# Editing an antibody Fv against glutaredoxin 3

Target, glutaredoxin 3: MTKVMMYTLSTCPWCKKTKQWFNDRNIPFDFVDYDKAEKDEQKVIQDRVRKENLTLSFPIVYIDDKVIQGYSPDKYDEMMSKK

Starting Fv: VH: DVQLQESGPSLVKPSQTLSLTCSVTGDLFFRGDLSWIRKFPGNRLEYMGYVNYEGFTDYNPSLKSRISITRDTSKNQYYLDLNSVTTEDTATYYCANHVKGYWGQGTLVTVSA VL: DIVLTQSPATLSVTPGNSVSLSCRASQSVKDGLHWYQQKSHESPRLLIKYATRLESGIPSRFRGRGRGTRFRLSINSVETEDFGMYFCQQVESDHPTFGGGTKLEIK

Predicted structure:
Amino acid sequence: MTKVMMYTLSTCPWCKKTKQWFNDRNIPFDFVDYDKAEKDEQKVIQDRVRKENLTLSFPIVYIDDKVIQGYSPDKYDEMMSKK
Amino acid sequence: DVQLQESGPSLVKPSQTLSLTCSVTGDLFFRGDLSWIRKFPGNRLEYMGYVNYEGFTDYNPSLKSRISITRDTSKNQYYLDLNSVTTEDTATYYCANHVKGYWGQGTLVTVSA
Amino acid sequence: DIVLTQSPATLSVTPGNSVSLSCRASQSVKDGLHWYQQKSHESPRLLIKYATRLESGIPSRFRGRGRGTRFRLSINSVETEDFGMYFCQQVESDHPTFGGGTKLEIK
């Protein structure tokens, strides 16, 4: 089963569009709104994102262990169609 | 840990395009998403819009027909273009880190004939 | 747009005394209310986010409270560096709005 995890901002329209893209396809996902997370959790997210050599820019989508930064439906489709 | 600095002309004539640059230095991990905000005479603040690192934007609906926010990731610069300005666009313009809430020093732009 | 009304417009205080600033929203913003300080010739500085969360490096004499439509910023024992403008900002809607500000000045 493919696992989808997102880091988002609660007020970010592109984060809302990303959640909608997965919802429209009935693909379950978990998320954390970074702007509402406690400082300790924010640090964990920052450390994870730094390890990917990414800037802190939302949304950040993990499909299994692969990361996609930004609203990129074509990349989501590609990752979801692979094993 | 990121620093923001606005730059551009201090005087623009009505009907022209106001063009500003925001330069980012410091810990570039936090350069991320950038917002533009302006402060009118009389201390009223207005959120104008933002751009994320990937280039996606969101604009205040009141400005949507006139505003463009872009970025150049190789230069760590973000840009504001506001078309067809009037004297009512006279304000101090700020860029701000969308995630961390750090603001630049601001730059006063006067729109006058 | 969600309208934020700050009161009073100006507040005169002698250093050492305590003050409370008000921000009222035209509709519920839940806890999505930030407080900024802007001193003369400086950029705005975030003091409190999400109504009650004190930002790192902000003195504990600043305290935020409220939820929904009524919010307050308290400053216990005002110090001389606290004089300046204070703005509230709502971040609940897709495009944030700001209050008109309260000027805190020396009595």

The site spans the target's Leu9–Trp14 stretch, helices bearing Lys36 and Arg50, and the Leu54–Phe58 loop. The heavy chain meets that loop, while the light chain makes polar contacts with target lysines. Numbering runs sequentially along each chain.

Every structure and outcome here is a model's prediction, with nothing measured in an assay. Each trial is compared with the template, the best design so far.

## Trial 1: heavy-chain Phe29→Lys + Glu54→Asn

Heavy-chain Phe29, in CDR-H1, packs against target Gln46, Val49, Arg50, Leu54, Thr55 and Leu56. Heavy-chain Glu54, in CDR-H2, rests on target Gln69 and Gly70. What happens to binding?

Result: Predicted binding falls sharply, and no reliable pose emerges. A charged lysine probably suits the ring's largely nonpolar pocket poorly.

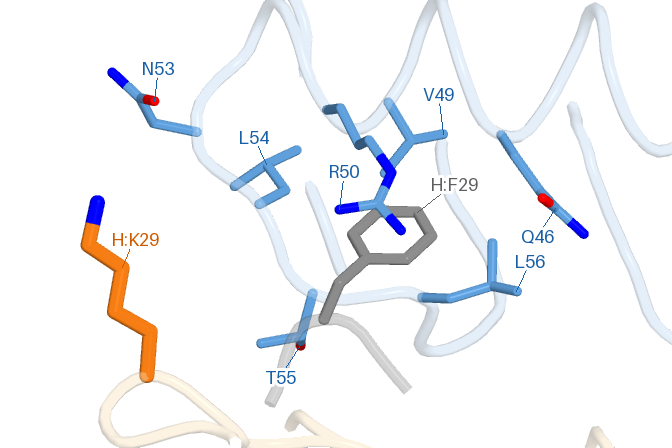
Heavy-chain Phe29→Lys, overlaid on the template's pose near target Val49, Arg50 and Leu56, with the old side chain gray, the new orange and the target blue. Each close-up shows one of several predicted models, with close polar atoms joined by dashes; the text counts only contacts that most of the models share.

## Trial 2: heavy-chain Phe56→Ile + light-chain Asp31→Ser

Heavy-chain Phe56 leans on target Trp14, and light-chain Asp31 forms a salt bridge with target Lys36. Do these edits favor or disfavor the complex?

Result: The prediction disfavors it. Isoleucine still meets Trp14, but serine finds no lasting partner. Losing the charge pair or the ring could explain the decline.

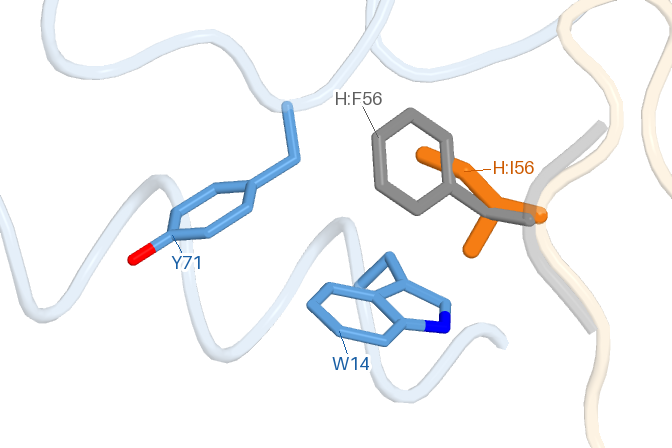
Heavy-chain Phe56→Ile beside target Trp14 and Tyr71.

## Trial 3: heavy-chain Phe30→Met + light-chain Ser56→Gly

Heavy-chain Phe30 covers target Gln46 and Leu56, and light-chain Ser56 hydrogen-bonds to target Lys39. Should we worry about binding?

Result: Yes, it is predicted to worsen. Methionine keeps only Leu56, and glycine has no hydroxyl to offer Lys39. Both losses may contribute.

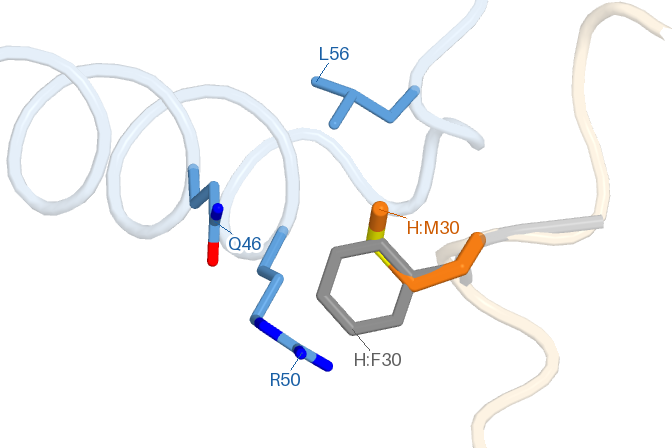
Heavy-chain Phe30→Met with target Gln46, Arg50 and Leu56.

## Trial 4: heavy-chain Phe29→Trp + Arg31→Ser

Heavy-chain Phe29 fills its pocket, and nearby Arg31 lies against target Thr55. Should we prioritize this variant?

Result: No, computed binding drops steeply. Tryptophan keeps most pocket contacts and hydrogen-bonds to the backbone of target Leu54, but the original backbone hydrogen bond with target Leu56 disappears. Serine leaves Thr55, and heavy-chain Asp27 loses its salt bridge with target Arg50. The larger ring may displace the loop.

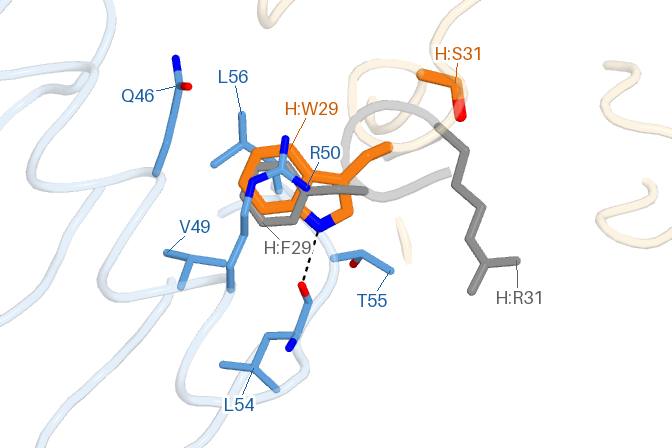
Heavy-chain Phe29→Trp + Arg31→Ser near target Arg50, Thr55 and Leu56.

## Trial 5: heavy-chain Phe29→Gln + Gly32→Val

Alongside the pocket holding heavy-chain Phe29, heavy-chain Gly32 grazes target Thr55, Leu56 and Ser57. Do these edits disrupt association?

Result: Yes, severely in the model, which settles on no dependable pose. Glutamine is polar, and valine may crowd a spot where glycine fits.

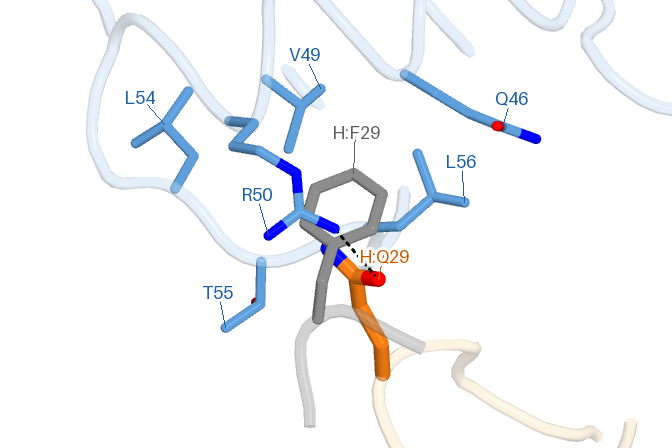
Heavy-chain Phe29→Gln amid target Gln46, Val49 and Leu56.

## Trial 6: heavy-chain Phe29→Gly + light-chain Asp31→Glu

Heavy-chain Phe29 supplies broad packing, and light-chain Asp31 pairs with target Lys36. Is this an upgrade?

Result: No, it is a large predicted downgrade, with an uncertain pose. Glutamate preserves the charge, so removing the ring is the likelier cause.

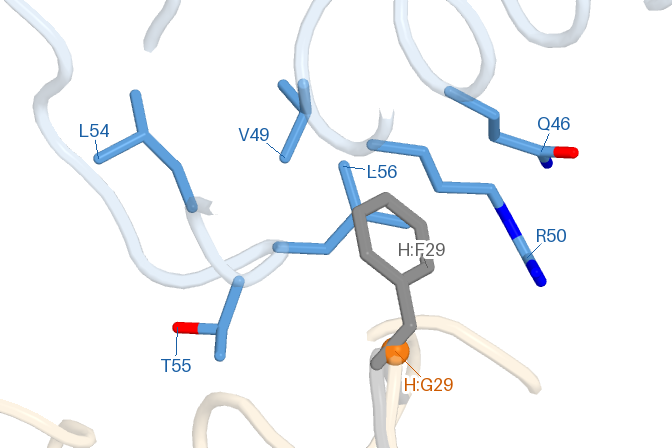
Heavy-chain Phe29→Gly near target Val49, Arg50 and Leu56.

## Trial 7: heavy-chain Phe29→Ser + Asp58→Leu

Heavy-chain Phe29 also makes a backbone hydrogen bond with target Leu56, while heavy-chain Asp58 touches target Pro13. Which way does binding move?

Result: Far down, by prediction. Leucine still touches Pro13. Serine retains the backbone bond but packs only against target Arg50, suggesting that the bond cannot substitute for a filled pocket.

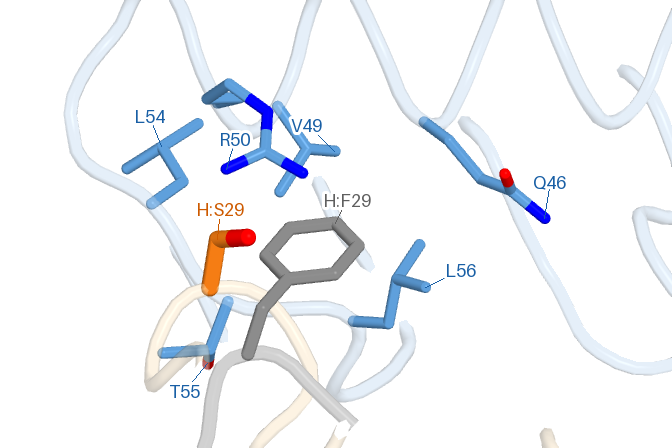
Heavy-chain Phe29→Ser with target Arg50 and Leu56.

## Trial 8: heavy-chain Phe30→Gly + Gly32→Leu

Heavy-chain Phe30 packs against target Gln46 and Leu56, and heavy-chain Gly32 skims the target's Thr55–Ser57 stretch. Is complex formation favored?

Result: It is strongly disfavored in the model, and no trustworthy pose appears. Moving bulk along CDR-H1 plausibly opens one gap and creates a clash.

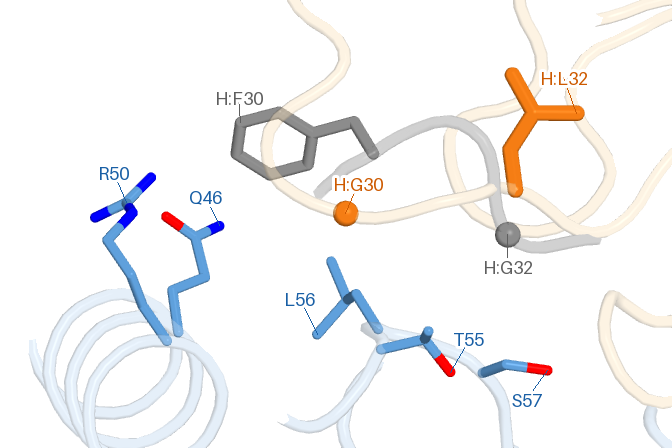
Heavy-chain Phe30→Gly + Gly32→Leu near target Gln46, Leu56 and Ser57.

## Trial 9: heavy-chain Phe29→Lys + Asp58→Tyr

Heavy-chain Phe29 sits between the target's helix and loop, and heavy-chain Asp58 meets target Pro13. Is there cause for concern?

Result: Yes, binding is predicted to be much weaker. Lysine trades the pocket for packing and a hydrogen bond with target Asn53. Tyrosine keeps Pro13 and heavy-chain Phe30 gains target Arg50, apparently without compensating.

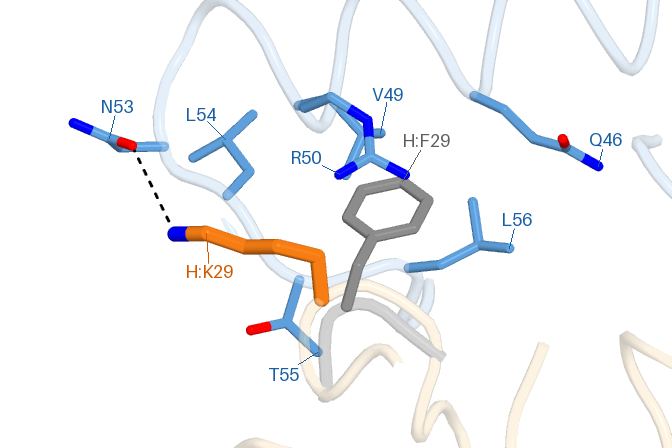
Heavy-chain Phe29→Lys with target Arg50, Asn53 and Leu56.

## Trial 10: heavy-chain Phe29→Lys + Asp58→Asn

Again, heavy-chain Phe29 starts in the pocket and Asp58 against target Pro13. Does this variant deserve priority?

Result: No, predicted binding falls, though less drastically. Lysine again hydrogen-bonds to target Asn53, and asparagine keeps Pro13. Only heavy-chain position 58 differs from trial 9, so asparagine seems better tolerated than tyrosine here, for reasons the contacts leave unclear.

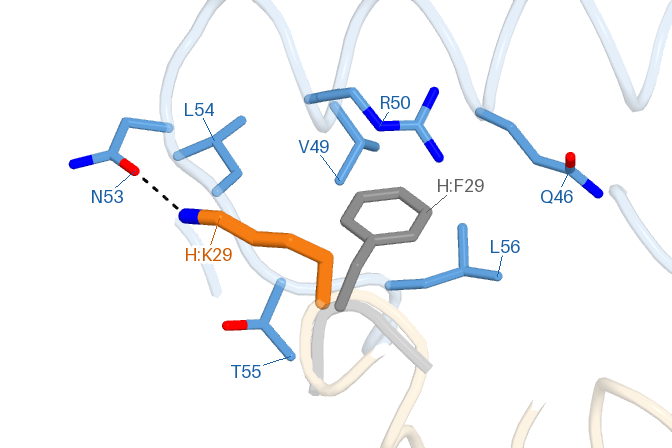
Heavy-chain Phe29→Lys near target Val49, Asn53 and Leu56.

## Trial 11: heavy-chain Phe56→His + light-chain Asp94→Ser

Heavy-chain Phe56 contacts target Trp14, and light-chain Asp94, in CDR-L3, forms a salt bridge with target Lys16. Is association disrupted?

Result: No, the model predicts stronger association, and this becomes the template. Histidine reaches both Trp14 and target Tyr71, while serine merely brushes target Thr11. A smaller, polar ring may suit those aromatics, although either edit could drive the gain.

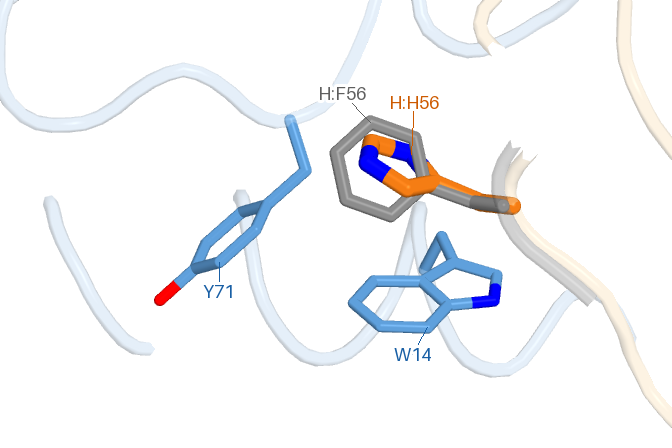
Heavy-chain Phe56→His beside target Trp14 and Tyr71.

## Trial 12: heavy-chain Tyr50→Pro + light-chain Val91→Thr

Heavy-chain Tyr50 lightly touches target Cys12, Pro13 and Trp14, and light-chain Val91 grazes target Thr11. Do we have an upgrade?

Result: No, a predicted downgrade. Proline packs against Trp14 and threonine against Thr11. Despite further new contacts, heavy-chain Asn52 loses its hydrogen bond to the backbone of target Phe58, and heavy-chain Arg31 and Asp33 lose packing on the same target loop. Proline may distort CDR-H2.

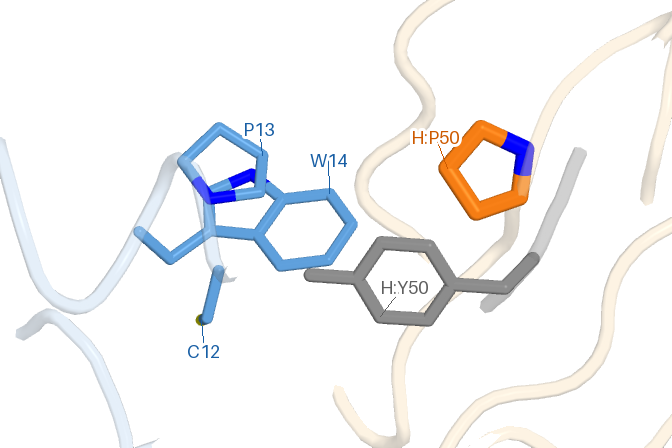
Heavy-chain Tyr50→Pro near target Cys12, Pro13 and Trp14.

## Trial 13: heavy-chain His98→Ile + light-chain Glu92→Tyr

Heavy-chain His98, in CDR-H3, only just reaches target Leu9, as light-chain Glu92 does target Thr11. What becomes of binding?

Result: Predicted binding increases, and both edits join the template. Isoleucine remains marginal, tyrosine has no stable target contact, and heavy-chain Val99 loses Leu9. These contacts do not explain the improvement.

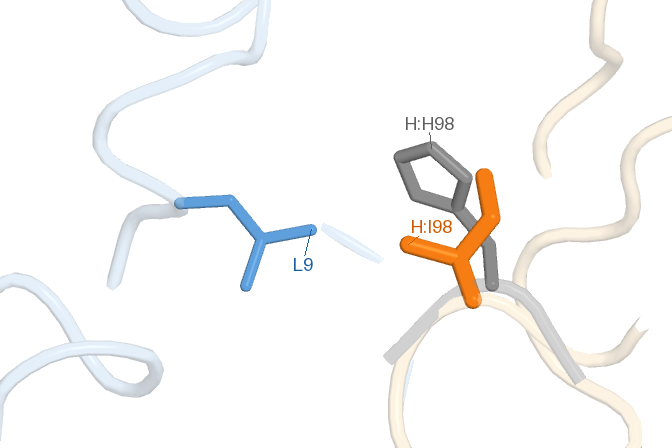
Heavy-chain His98→Ile beside target Leu9.

## Trial 14: heavy-chain Asp33→Met + Glu54→Gln

Heavy-chain Asp33 hydrogen-bonds to target Ser57 and the backbone of target Phe58. Heavy-chain Glu54 rests on target Gln69. Is the complex favored or disfavored?

Result: Heavily disfavored, by prediction, and the pose shifts. Methionine loses steady contact, while glutamine lands by target Phe29 and Asp30. Methionine cannot reproduce aspartate's hydrogen bonds, which probably help position the binder.

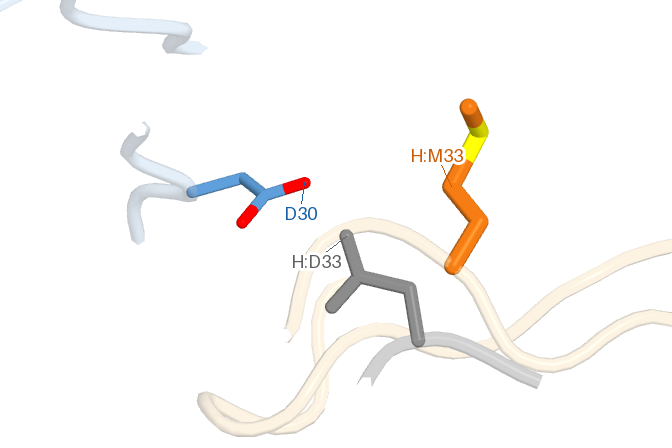
Heavy-chain Asp33→Met with the two designs superposed and target Asp30 drawn.

## Trial 15: heavy-chain Phe29→Tyr + His56→Phe

Heavy-chain Phe29 occupies the pocket, and heavy-chain His56 meets target Trp14 and Tyr71. Need we worry?

Result: Yes, predicted binding deteriorates greatly, with no convincing pose. Phenylalanine at heavy-chain position 56 was compatible with the starting pose, so suspicion falls mainly on burying tyrosine's hydroxyl.

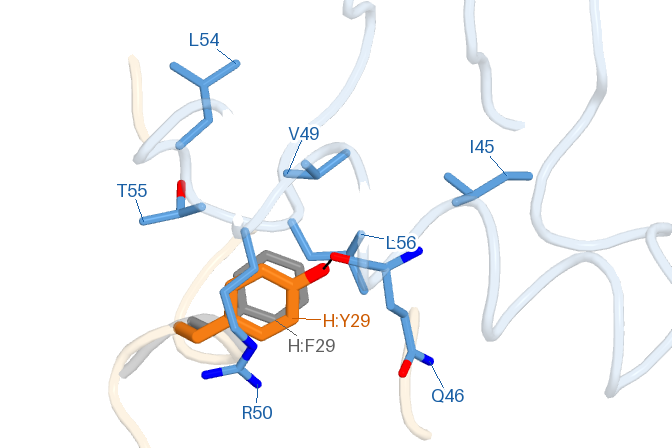
Heavy-chain Phe29→Tyr amid target Ile45, Val49 and Leu56.

## Trial 16: heavy-chain Leu28→Thr + Val99→Leu

Heavy-chain Leu28 brushes target Thr55, and heavy-chain Val99 packs against target Tyr34 and Phe58. Should this variant be made first?

Result: No, computed binding falls a long way. Threonine stays peripheral and leucine adds target Leu56, but heavy-chain Asp33 loses its packing on target Ser57 and its bond to Phe58's backbone. The extra bulk may push that loop away.

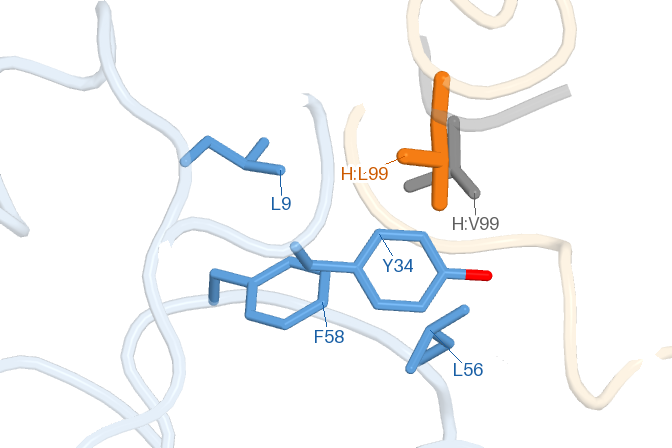
Heavy-chain Val99→Leu with target Tyr34, Leu56 and Phe58.

## Trial 17: heavy-chain Glu54→Gln + light-chain Val91→Ala

Heavy-chain Glu54 lies against target Gln69, and light-chain Val91 now packs against target Thr11. Does association suffer?

Result: No, it is predicted to strengthen, and the template takes both edits. Glutamine keeps Gln69, and alanine scarcely reaches Thr11. Heavy-chain Val99 gains target Leu56, while light-chain Arg53 loses packing on target Lys36. The binder may seat slightly differently. Glutamine's presence here also points to methionine as the problem in trial 14.

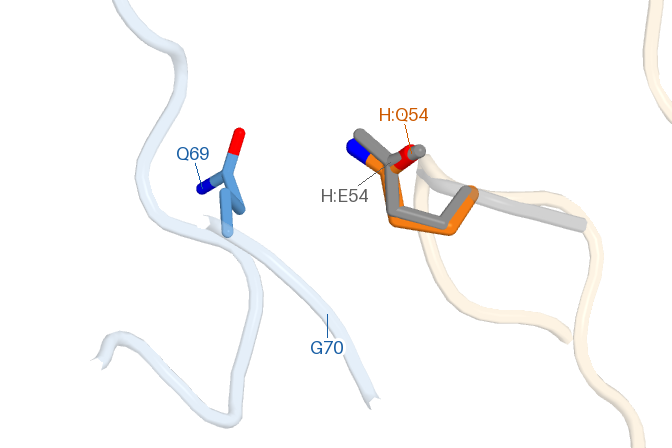
Heavy-chain Glu54→Gln beside target Gln69 and Gly70.

## Trial 18: heavy-chain Asp33→Met + Asn52→Asp

Heavy-chain Asp33 and Asn52 both hydrogen-bond to the backbone of target Phe58, and Asp33 also holds target Ser57. Is this pair an upgrade?

Result: No, it is a major predicted downgrade, without a reliable pose. Methionine removes one polar anchor and aspartate lacks asparagine's donor group, which probably undoes the network.

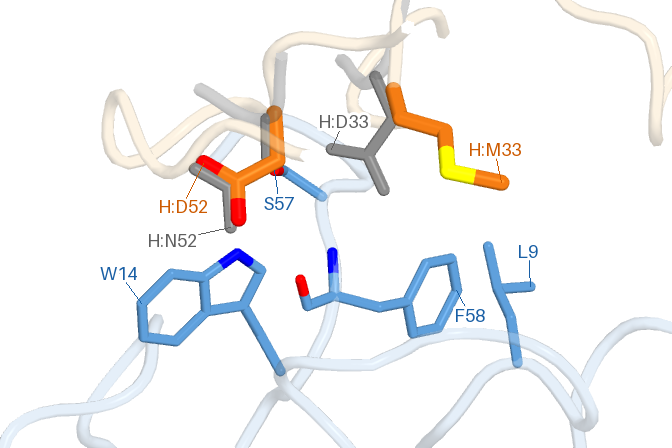
Heavy-chain Asp33→Met + Asn52→Asp, overlaid on the template's pose near target Ser57 and Phe58.

## The final design

The best design comes from trial 17, with a confidently modelled interface and far better predicted binding than the start. It carries heavy-chain Glu54→Gln + Phe56→His + His98→Ile and light-chain Val91→Ala + Glu92→Tyr + Asp94→Ser. These arrived in pairs, so none earns individual credit.

Final Fv: VH: DVQLQESGPSLVKPSQTLSLTCSVTGDLFFRGDLSWIRKFPGNRLEYMGYVNYQGHTDYNPSLKSRISITRDTSKNQYYLDLNSVTTEDTATYYCANIVKGYWGQGTLVTVSA VL: DIVLTQSPATLSVTPGNSVSLSCRASQSVKDGLHWYQQKSHESPRLLIKYATRLESGIPSRFRGRGRGTRFRLSINSVETEDFGMYFCQQAYSSHPTFGGGTKLEIK

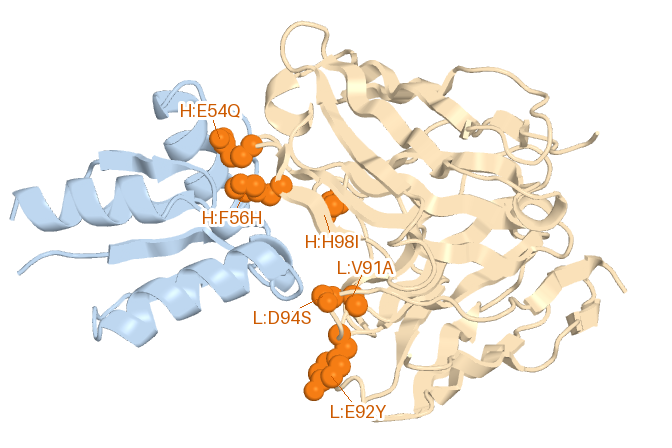
The final complex, with the target pale blue, the binder pale orange and the changed side chains as orange spheres.

## What this target wants

The predictions favor phenylalanine at heavy-chain position 29, in the pocket around target Val49, Arg50 and Leu56. Every variant replacing it fares worse, even with another aromatic, though always alongside a second edit. They also favor keeping heavy-chain Phe30 beside it, Gly32 small, and Asp33 and Asn52 hydrogen-bonded to target Ser57 and Phe58.

Further out, the favored design places heavy-chain His56 against target Trp14 and Tyr71, neutral heavy-chain Gln54 against target Gln69, and compact heavy-chain Val99 against target Tyr34 and Phe58. It retains salt bridges from heavy-chain Asp27 to target Arg50 and light-chain Asp31 to target Lys36, and light-chain Ser56's hydrogen bond to target Lys39. The bridge to target Lys16 appears dispensable.

Above all, the predictions argue against emptying the pocket, putting polar groups in it, or buying new contacts at the expense of the hydrogen bonds to the target's Leu54–Phe58 loop.